# A nanobody against the helical face of FliS

The surface covered by this nanobody was a mostly helical patch on the flagellar secretion chaperone FliS from unclassified Candidatus Tectomicrobia, with a hydrophobic middle and polar edges. All structures and binding changes described here were computed, and none was measured.

Target sequence: MNARNSYAAYRDVGVKTASPVQLVVLLYEGAVKHIRKGEALLQGEDTFHEAAEHLLKAMGIITELAGVLKPHASPELARNLSGIYQYVLGLISKSLRERDPEALPEAAGIMESLGAAWREISQGAA

Starting nanobody: DVQLQASGGGSVQAGGSLRLSCVASQNISDFVFVGWYRQVPGSQRERVALISDDKTYYAGSVEGRFTISRDNAKNSIYLQMNNLKPEDSAVYYCRALSFKTYWGQGTQVTVSS

Folding the sequences together gives this model.
Amino acid sequence: MNARNSYAAYRDVGVKTASPVQLVVLLYEGAVKHIRKGEALLQGEDTFHEAAEHLLKAMGIITELAGVLKPHASPELARNLSGIYQYVLGLISKSLRERDPEALPEAAGIMESLGAAWREISQGAA
Amino acid sequence: DVQLQASGGGSVQAGGSLRLSCVASQNISDFVFVGWYRQVPGSQRERVALISDDKTYYAGSVEGRFTISRDNAKNSIYLQMNNLKPEDSAVYYCRALSFKTYWGQGTQVTVSS
């Protein structure tokens, strides 16, 4: 079962009861969680397979974020977000190819900063 | 690297108004979020107002009194603050977020009773 299928089950629960912004927040949180788990596992011995499962799940979530946001974003916002997501996907892919967690704190940090901003507007928008 | 220059703070009596400005060193339409935060000593920075795309978002405590706006031609973000209250006293920071978070240096707002 790939990260896309696990993500779809998670999304189904959230989408049925959540606003679009709430879904976006959940996706960002999931991506950060999996990036950080993958980072920790890459620092361990003999845990690369487990790390890769988490990192692939994170990449799937980031890909799904683009799909969730694009119908509601202006062309300019969509371009900005696409550039950011491609950069983060590149950092995760590099980490997988090299079995090296060095790029993962940056990947998680970018996603966490964006997710936090979305969370702030979901909680304070009146 | 992005530079944000905040200005327009000062001292004002309760009920008064101030207008904050933040000038960015690059096109502000390149960011996913731009806006204003504030911080009282000993507390975390809190969101005051944000713009993403064409939509604006406000903290409940300032809604109806504060208005965020932007001028892309001048690479500037503004916060019009009306009917100021002593609890609005804080250092106000502009923020721009894309690949990184960029903060302005802050500008002090002090509202007297």
């Amino acid at each position: 079962m790939n990260a896309r299928n696990s993500y779809a089950a998670y999304r189904d629960v959230g989408v049925k009861t959540a606003s679009p912004v709430q879904l976006v927040v959940l996706l960002y949180e999931g991506a950060v969680k999996h990036i950080r788990k993958g980072e920790a596992l890459l620092q361990g011995e003999d845990t690369f397979h487990e790390a890769a499962e988490h990192l692939l799940k994170a990449m799937g979530i980031i890909t799904e974020l683009a799909g969730v946001l694009k119908p509601h974003a202006s062309p300019e916002l969509a371009r900005n977000l696409s550039g950011i997501y491609q950069y983060v996907l590149g950092l995760i892919s590099k980490s997988l190819r090299e079995r090296d967690p060095e790029a993962l704190p940056e990947a998680a940090g970018i996603m966490e900063s964006l997710g936090a901003a979305w969370r702030e507007i979901s909680q304070g928008a009146a | 690297d992005v530079q944000l220059q905040a200005s327009g703070g000062g001292s004002v009596q309760a009920g008064g108004s101030l207008r904050l400005s933040c000038v960015a060193s690059q096109n502000i339409s390149d960011f996913v979020f731009v806006g204003w935060y504030r911080q009282v000593p000993g507390s975390q920075r809190e969101r005051v107002a944000l713009i993403s795309d064409d939509k604006t978002y406000y903290a409940g405590s300032v809604e109806g009194r504060f208005t965020i706006s932007r001028d892309n031609a001048k690479n500037s973000i503004y916060l019009q603050m009306n009917n100021l209250k002593p609890e609005d006293s804080a250092v106000y920071y502009c923020r721009a977020l894309s690949f990184k978070t960029y903060w302005g240096q802050g500008t002090q707002v002090t509202v007297s009773s």

Residues are numbered sequentially along each chain, without an antibody scheme. In the starting model, binder V32 and F33 in CDR1 covered target L77, L81, L114, A117, W118 and I121. CDR2 met target S74, L77 and I121, while CDR3 reached toward target Y87 and E120.

## The loops around the hydrophobic patch

D53E, in CDR2, left the predicted hold on the target far looser than that of the starting design, the initial running best. The aspartate had hydrogen-bonded to the side chain and backbone of target S74 and rested against L77. The glutamate candidate could not be placed reliably. Since the charge was unchanged, the extra length may have spoiled a close polar fit.

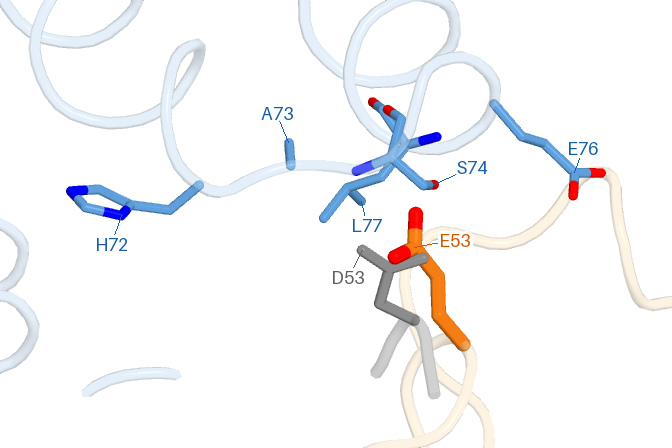
D53E is overlaid on the earlier pose, with the old side chain gray, the new one orange and target H72, A73, S74, E76 and L77 blue. Dashes in these pictures mark polar contacts in a single prediction; the text goes by what most predictions agree on, which may be fewer bonds.

Scoring placed T101H, in CDR3, far below the running best in predicted binding. The threonine had made no consistent contact with FliS, yet histidine left the model without a dependable binding orientation. The contacts did not explain this loss.

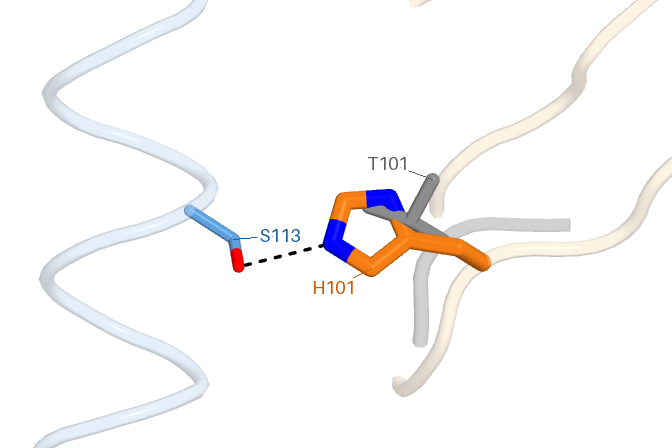
T101H is shown with target S113.

With S29Y in CDR1, the candidate was predicted to rank below the running best as a binder. Serine had hydrogen-bonded to target E76 and, through its backbone, to target N80. Tyrosine carries its hydroxyl much farther out on a bulky ring, which may have fitted poorly, but the complex was too uncertain to tell.

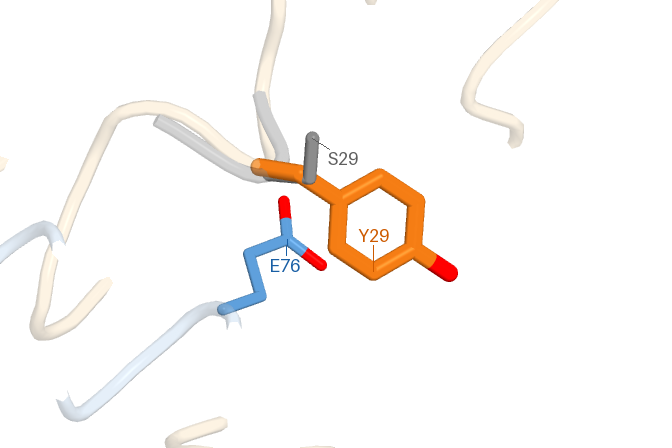
S29Y is shown with target E76.

For L50Y in CDR2, computed affinity was greatly diminished versus the running best. Leucine had made a simple hydrophobic contact with target I121, and no convincing arrangement emerged with tyrosine. A rigid ring with a polar tip was perhaps too much for that space.

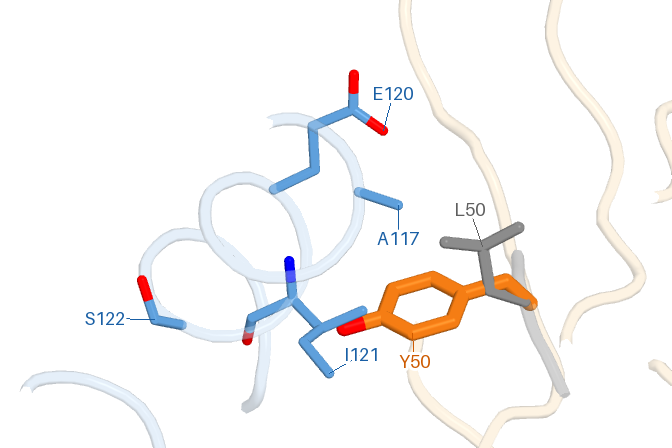
L50Y is overlaid on the earlier pose, with target A117, E120, I121 and S122.

D53H appeared to improve modelled binding, and this candidate became the running best. Histidine gave up the aspartate's hydrogen bonds to target S74 and instead lay against target E76 and hydrogen-bonded to it. Replacing a negative charge near that glutamate with a hydrogen-bond donor was a plausible source of the gain.

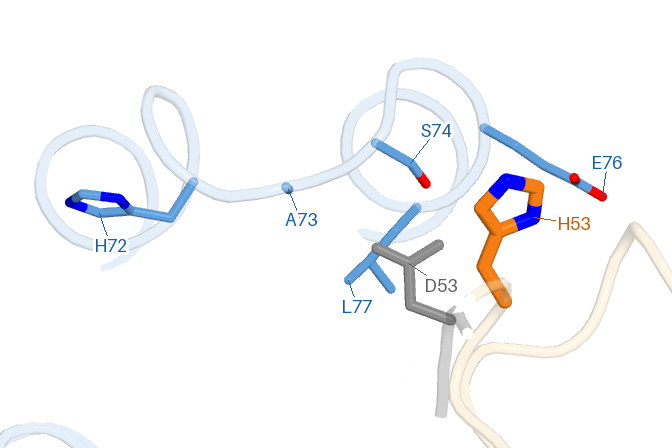
D53H is shown with target H72, A73, S74, E76 and L77.

## The polar edges and their neighbors

F31L, in CDR1, left the predicted grip much looser than that of the running best. Binder F31 had hydrogen-bonded to target N80 through its backbone, which leucine could in principle also do, yet the candidate had no reliable placement. The aromatic ring may have supported the shape of the loop, something the target contacts could not show.

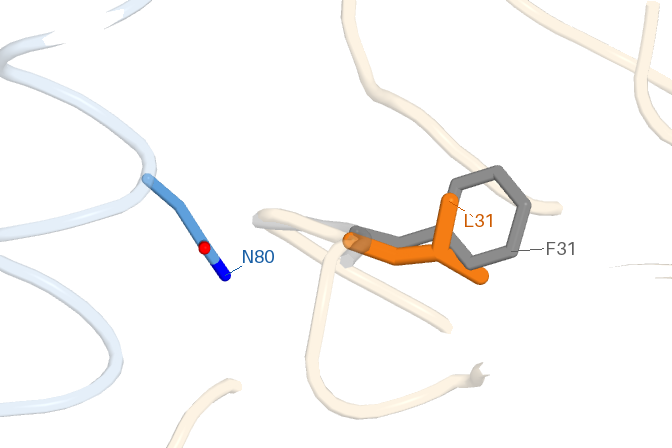
F31L is shown with target N80.

Scoring put R95N, at the base of CDR3, far below the running best in expected affinity. Arginine had formed a salt bridge with target E120. Asparagine is neutral and much shorter, and no trustworthy complex was obtained with it. Losing both charge and reach was the likely cost.

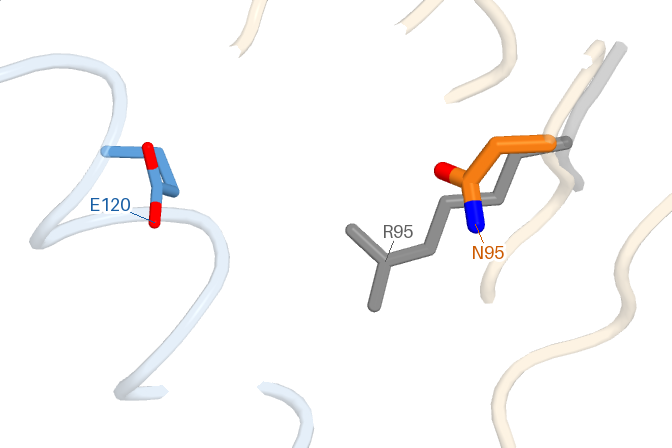
R95N is shown with target E120.

With L50M in CDR2 and S98T in CDR3, the candidate ranked below the running best in predicted binding. Methionine still met target I121, and threonine, like serine, only grazed target I84 and L114. Elsewhere, binder H53 lost its hydrogen bond to target E76. That loss may have mattered, but it could not be assigned to either substitution.

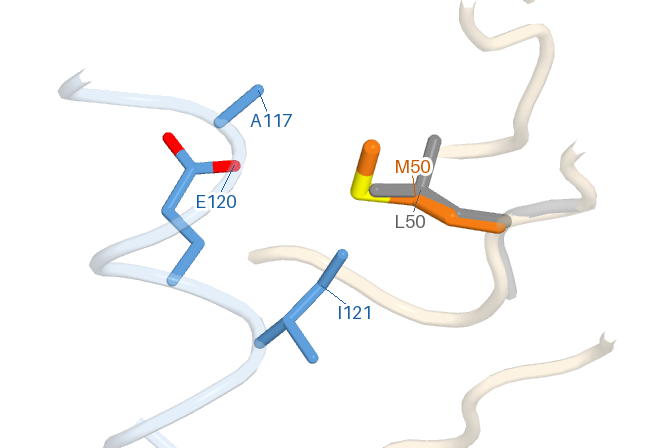
L50M is shown with target A117, E120 and I121.

For S29K, computed affinity stayed about level with the running best, and the substitution was not carried forward. Lysine kept the backbone hydrogen bond to target N80 but lost the serine's bond to target E76, and formed no salt bridge in its place. The serine's side-chain bond therefore seemed dispensable.

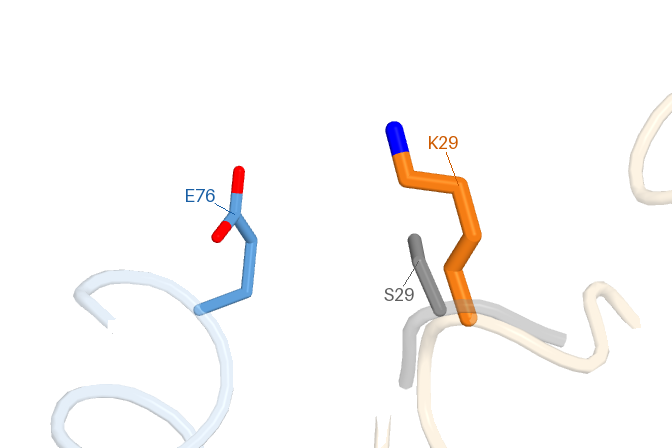
S29K is shown with target E76.

## The nonpolar surface under CDR3 and CDR1

F99K, in CDR3, appeared to improve predicted binding greatly, and it joined D53H in the running best. Phenylalanine had lain against target G83, I84 and Y87. Lysine kept target I84 and Y87 and reached I110 in place of G83. No salt bridge appeared, so its flexible hydrocarbon stem may simply have followed this surface better, leaving the charged tip available to water.

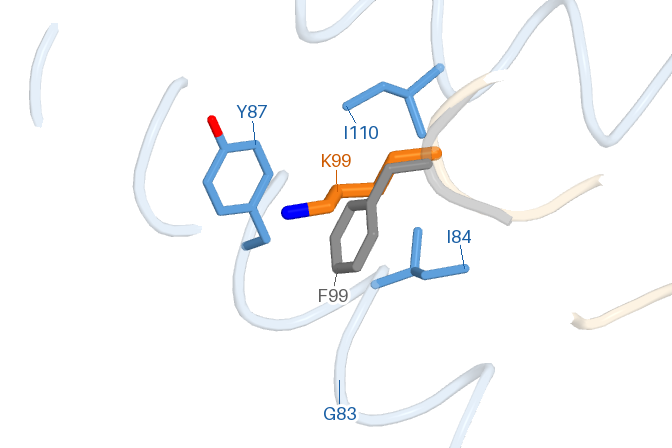
F99K is shown with target G83, I84, Y87 and I110.

V32I and F33A together, both in CDR1, left the modelled hold looser than that of the running best. Isoleucine added target L77, A117 and W118 to the valine's L81 and L114, while alanine lost the ring's contacts with target A117 and W118 and kept only I121. The nanobody shifted, gaining a salt bridge from its R47 to target E120, but its L97 came off target L114 and its K99 off target Y87. The new contacts apparently did not make up for the old, though the pair did not separate the two substitutions.

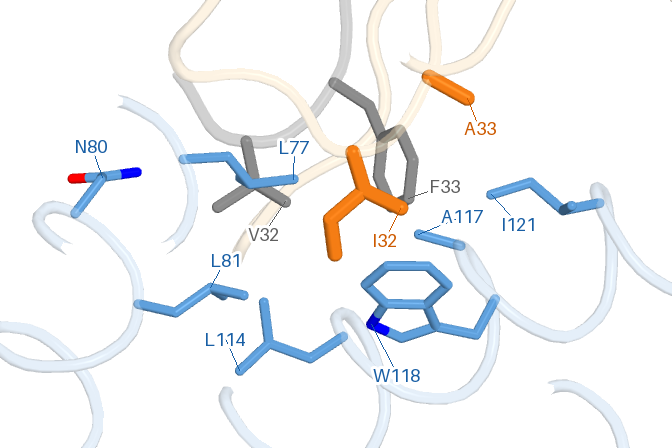
V32I and F33A are shown with target L77, N80, L81, L114, A117, W118 and I121.

## The helix carrying target E76 and L77

Scoring placed S29H with H53D above the running best in predicted binding, and both were carried forward alongside K99. Binder H29 leaned on target E76 and added a backbone hydrogen bond to target R79 while keeping that to N80. Binder H53 had rested on target S74 in this comparison. The restored aspartate fitted against target S74, P75 and E76 and hydrogen-bonded to the backbone of E76 and L77. Aspartate suits the exposed backbone NH groups at the start of a helix, which may have offset the nearby like charge of target E76. The gain belonged to the pair, since neither change was tested alone in this background.

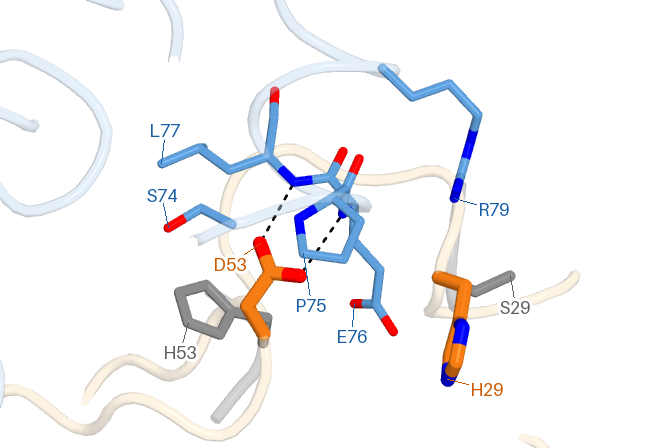
H53D and S29H are shown with target S74, P75, E76, L77 and R79, with the old binder overlaid on the new pose.

With D53N and S98L, the candidate was expected to bind far less well than the running best. Asparagine hydrogen-bonded to the backbone of target H72 and S74 instead of E76 and L77, and sat against A73 and L77. Leucine still only brushed target I84 and L114. Binder H29 lost its bond to target R79, and binder D54 came close to the similarly charged target E76. This rearranged polar network may have been the cost, though either substitution could have contributed.

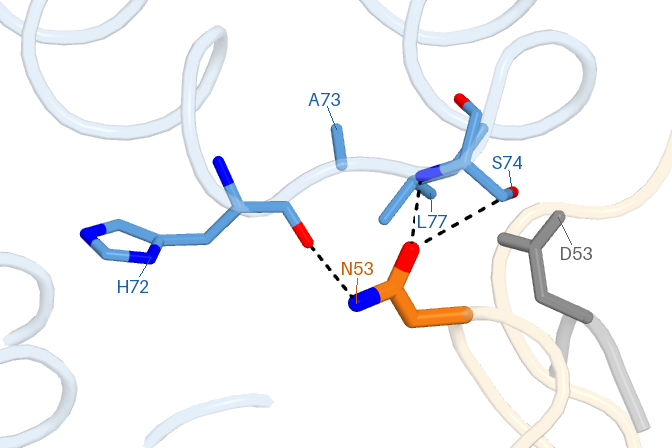
D53N is shown with target H72, A73, S74 and L77, with the old binder overlaid on the new pose.

For V32I alone, predicted affinity fell sharply versus the running best. Isoleucine kept target L77, L81 and L114 and added N80 and I84. However, the backbone hydrogen bonds from binder H29 to target R79 and binder F31 to target N80 disappeared, as did the bond from binder D53 to the target E76 backbone. The extra carbon probably nudged the loops out of position, so touching more residues did not mean a better fit.

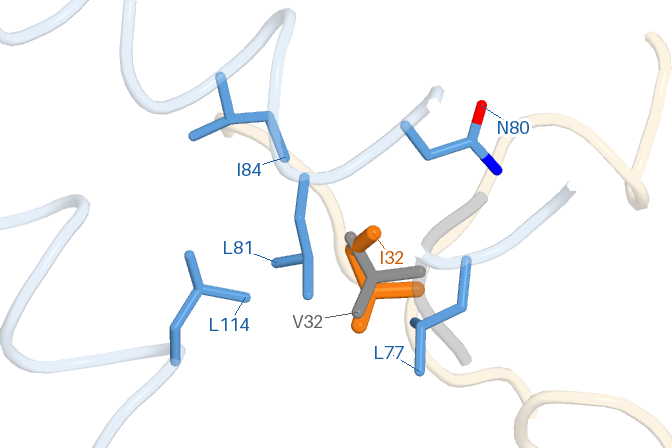
V32I is shown with target L77, N80, L81, I84 and L114.

D53W appeared to impair computed binding severely. Tryptophan reached target L77 and W118 but made none of the aspartate's hydrogen bonds, and binder H29 lost its bond to target R79. Hydrophobic bulk seemed a poor exchange for polar contacts at the start of this helix.

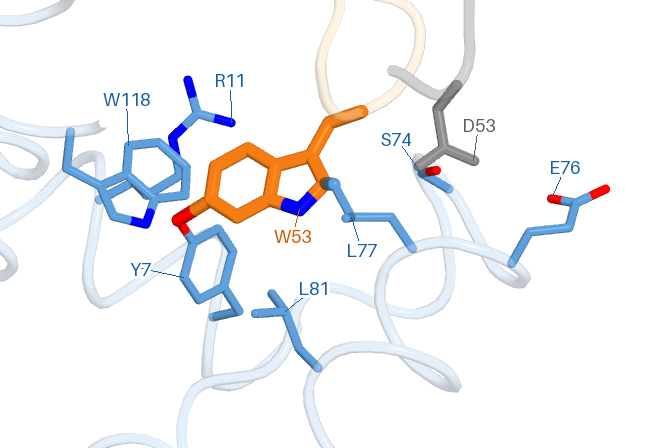
D53W is shown with target Y7, R11, S74, E76, L77, L81 and W118.

## CDR2 and the adjoining CDR1 surface

K55Y, in CDR2, left the predicted hold far looser than that of the running best. Lysine had touched target A8, whereas tyrosine lay against target L23 and L26 with the nanobody in a different pose. Those contacts belonged to another binding arrangement and did not extend the existing one.

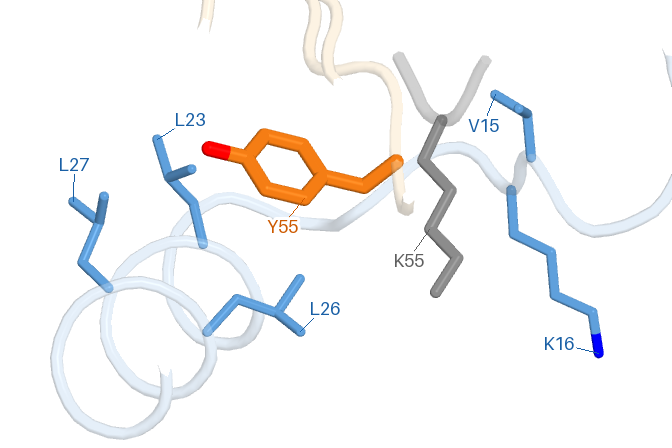
K55Y is shown with target V15, K16, L23, L26 and L27, with the old binder overlaid on the new pose.

Scoring put F33K far below the running best in modelled affinity. The ring had covered target A117, W118 and I121, and the lysine candidate found no well-defined position on FliS. Unlike the same substitution at binder position 99, this one probably brought a charge into the hydrophobic center, where it would be costly to bury.

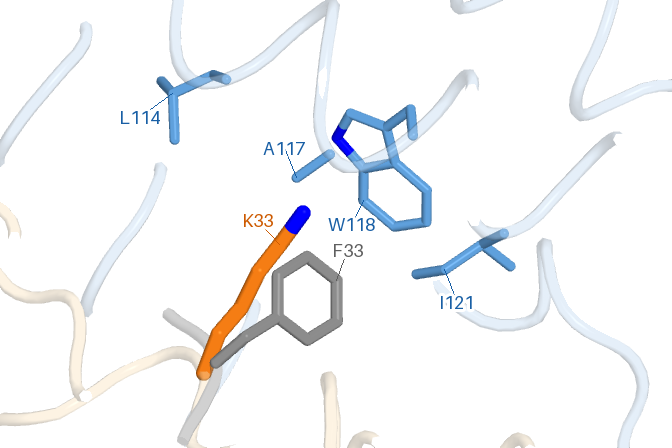
F33K is overlaid on the earlier pose, with target L114, A117, W118 and I121.

With S52H and Y58R, both in CDR2, the candidate was predicted to rank far below the running best. Serine had only skimmed target L77, while histidine pressed against L77 and W118. Binder position 58 hardly met target G124 with either side chain. Binder D53 moved its hydrogen bonding toward target S74, and CDR1 lost backbone bonds from H29 to target R79 and from F31 to target N80. Crowding by histidine was plausible but was not isolated.

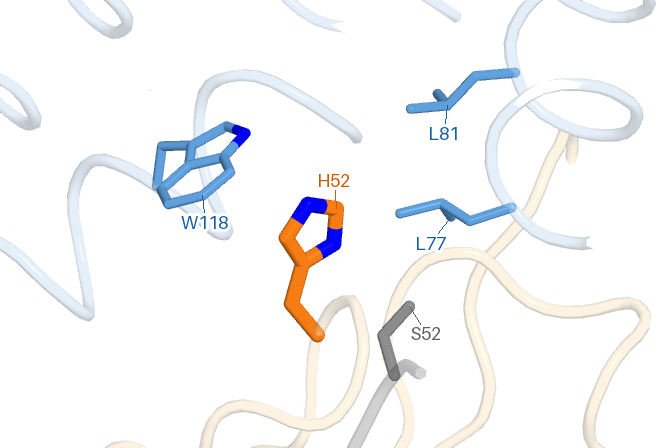
S52H is shown with target L77, L81 and W118.

For D30Y in CDR1 with S52P in CDR2, expected affinity was greatly diminished versus the running best. Aspartate had lightly touched target R79 and N80, and tyrosine grazed only N80. Proline kept the serine's faint contact with target L77 and added another with I121. Binder F33 and L97 gained some packing, but binder H29 again lost its bond to target R79. These modest changes did not fully explain so large a drop.

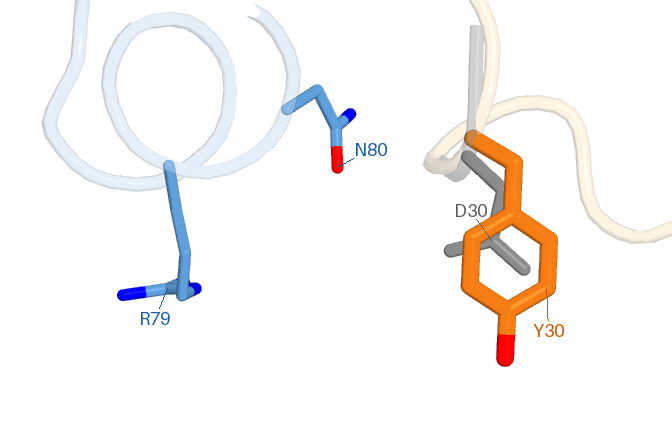
D30Y is shown with target R79 and N80.

## The whole interface

The overall best was the candidate produced by S29H with H53D. Because position 53 had returned to aspartate, it differed from the start only by S29H and F99K. It was predicted to bind far better than the starting design, with a confidently modelled interface.

Final nanobody: DVQLQASGGGSVQAGGSLRLSCVASQNIHDFVFVGWYRQVPGSQRERVALISDDKTYYAGSVEGRFTISRDNAKNSIYLQMNNLKPEDSAVYYCRALSKKTYWGQGTQVTVSS

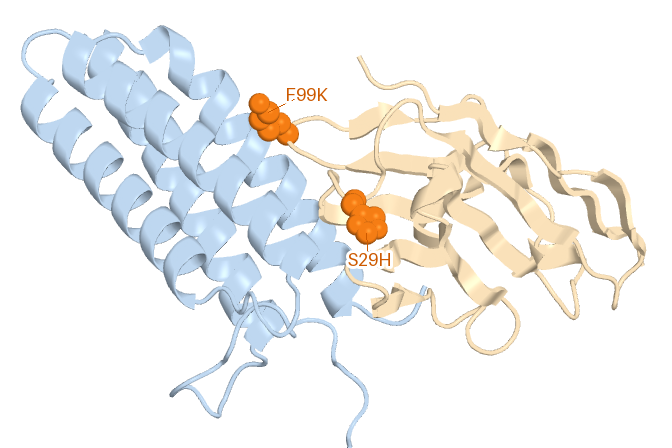
The final complex is shown with the target pale blue, the binder pale orange and the side chains that differ from the start as orange spheres.

At the center, the predictions favored a closely fitted hydrophobic set: binder V32 on target L77, L81 and L114, an aromatic binder F33 on target A117, W118 and I121, and binder L50 on target I121. Binder Y57 and L97 added packing but were never varied. Against target I84, Y87 and I110, flexible lysine was preferred to phenylalanine at binder position 99.

At the edges, they favored binder H29 paired with a short D53 bonding to the start of the target helix, F31 retained in CDR1, and a long, positive R95, which had paired with target E120 in earlier models. In the final model, binder Y37 and R47 hydrogen-bonded to target E120, and binder R70 formed a salt bridge with target E76.

The predictions argued against extra bulk at binder positions 32 and 50, lysine at 33, glutamate or tryptophan at 53, tyrosine at 29 or 55, and histidine at 101. They also repeatedly disfavored added packing that came at the expense of the CDR1 backbone hydrogen bonds to target R79 and N80.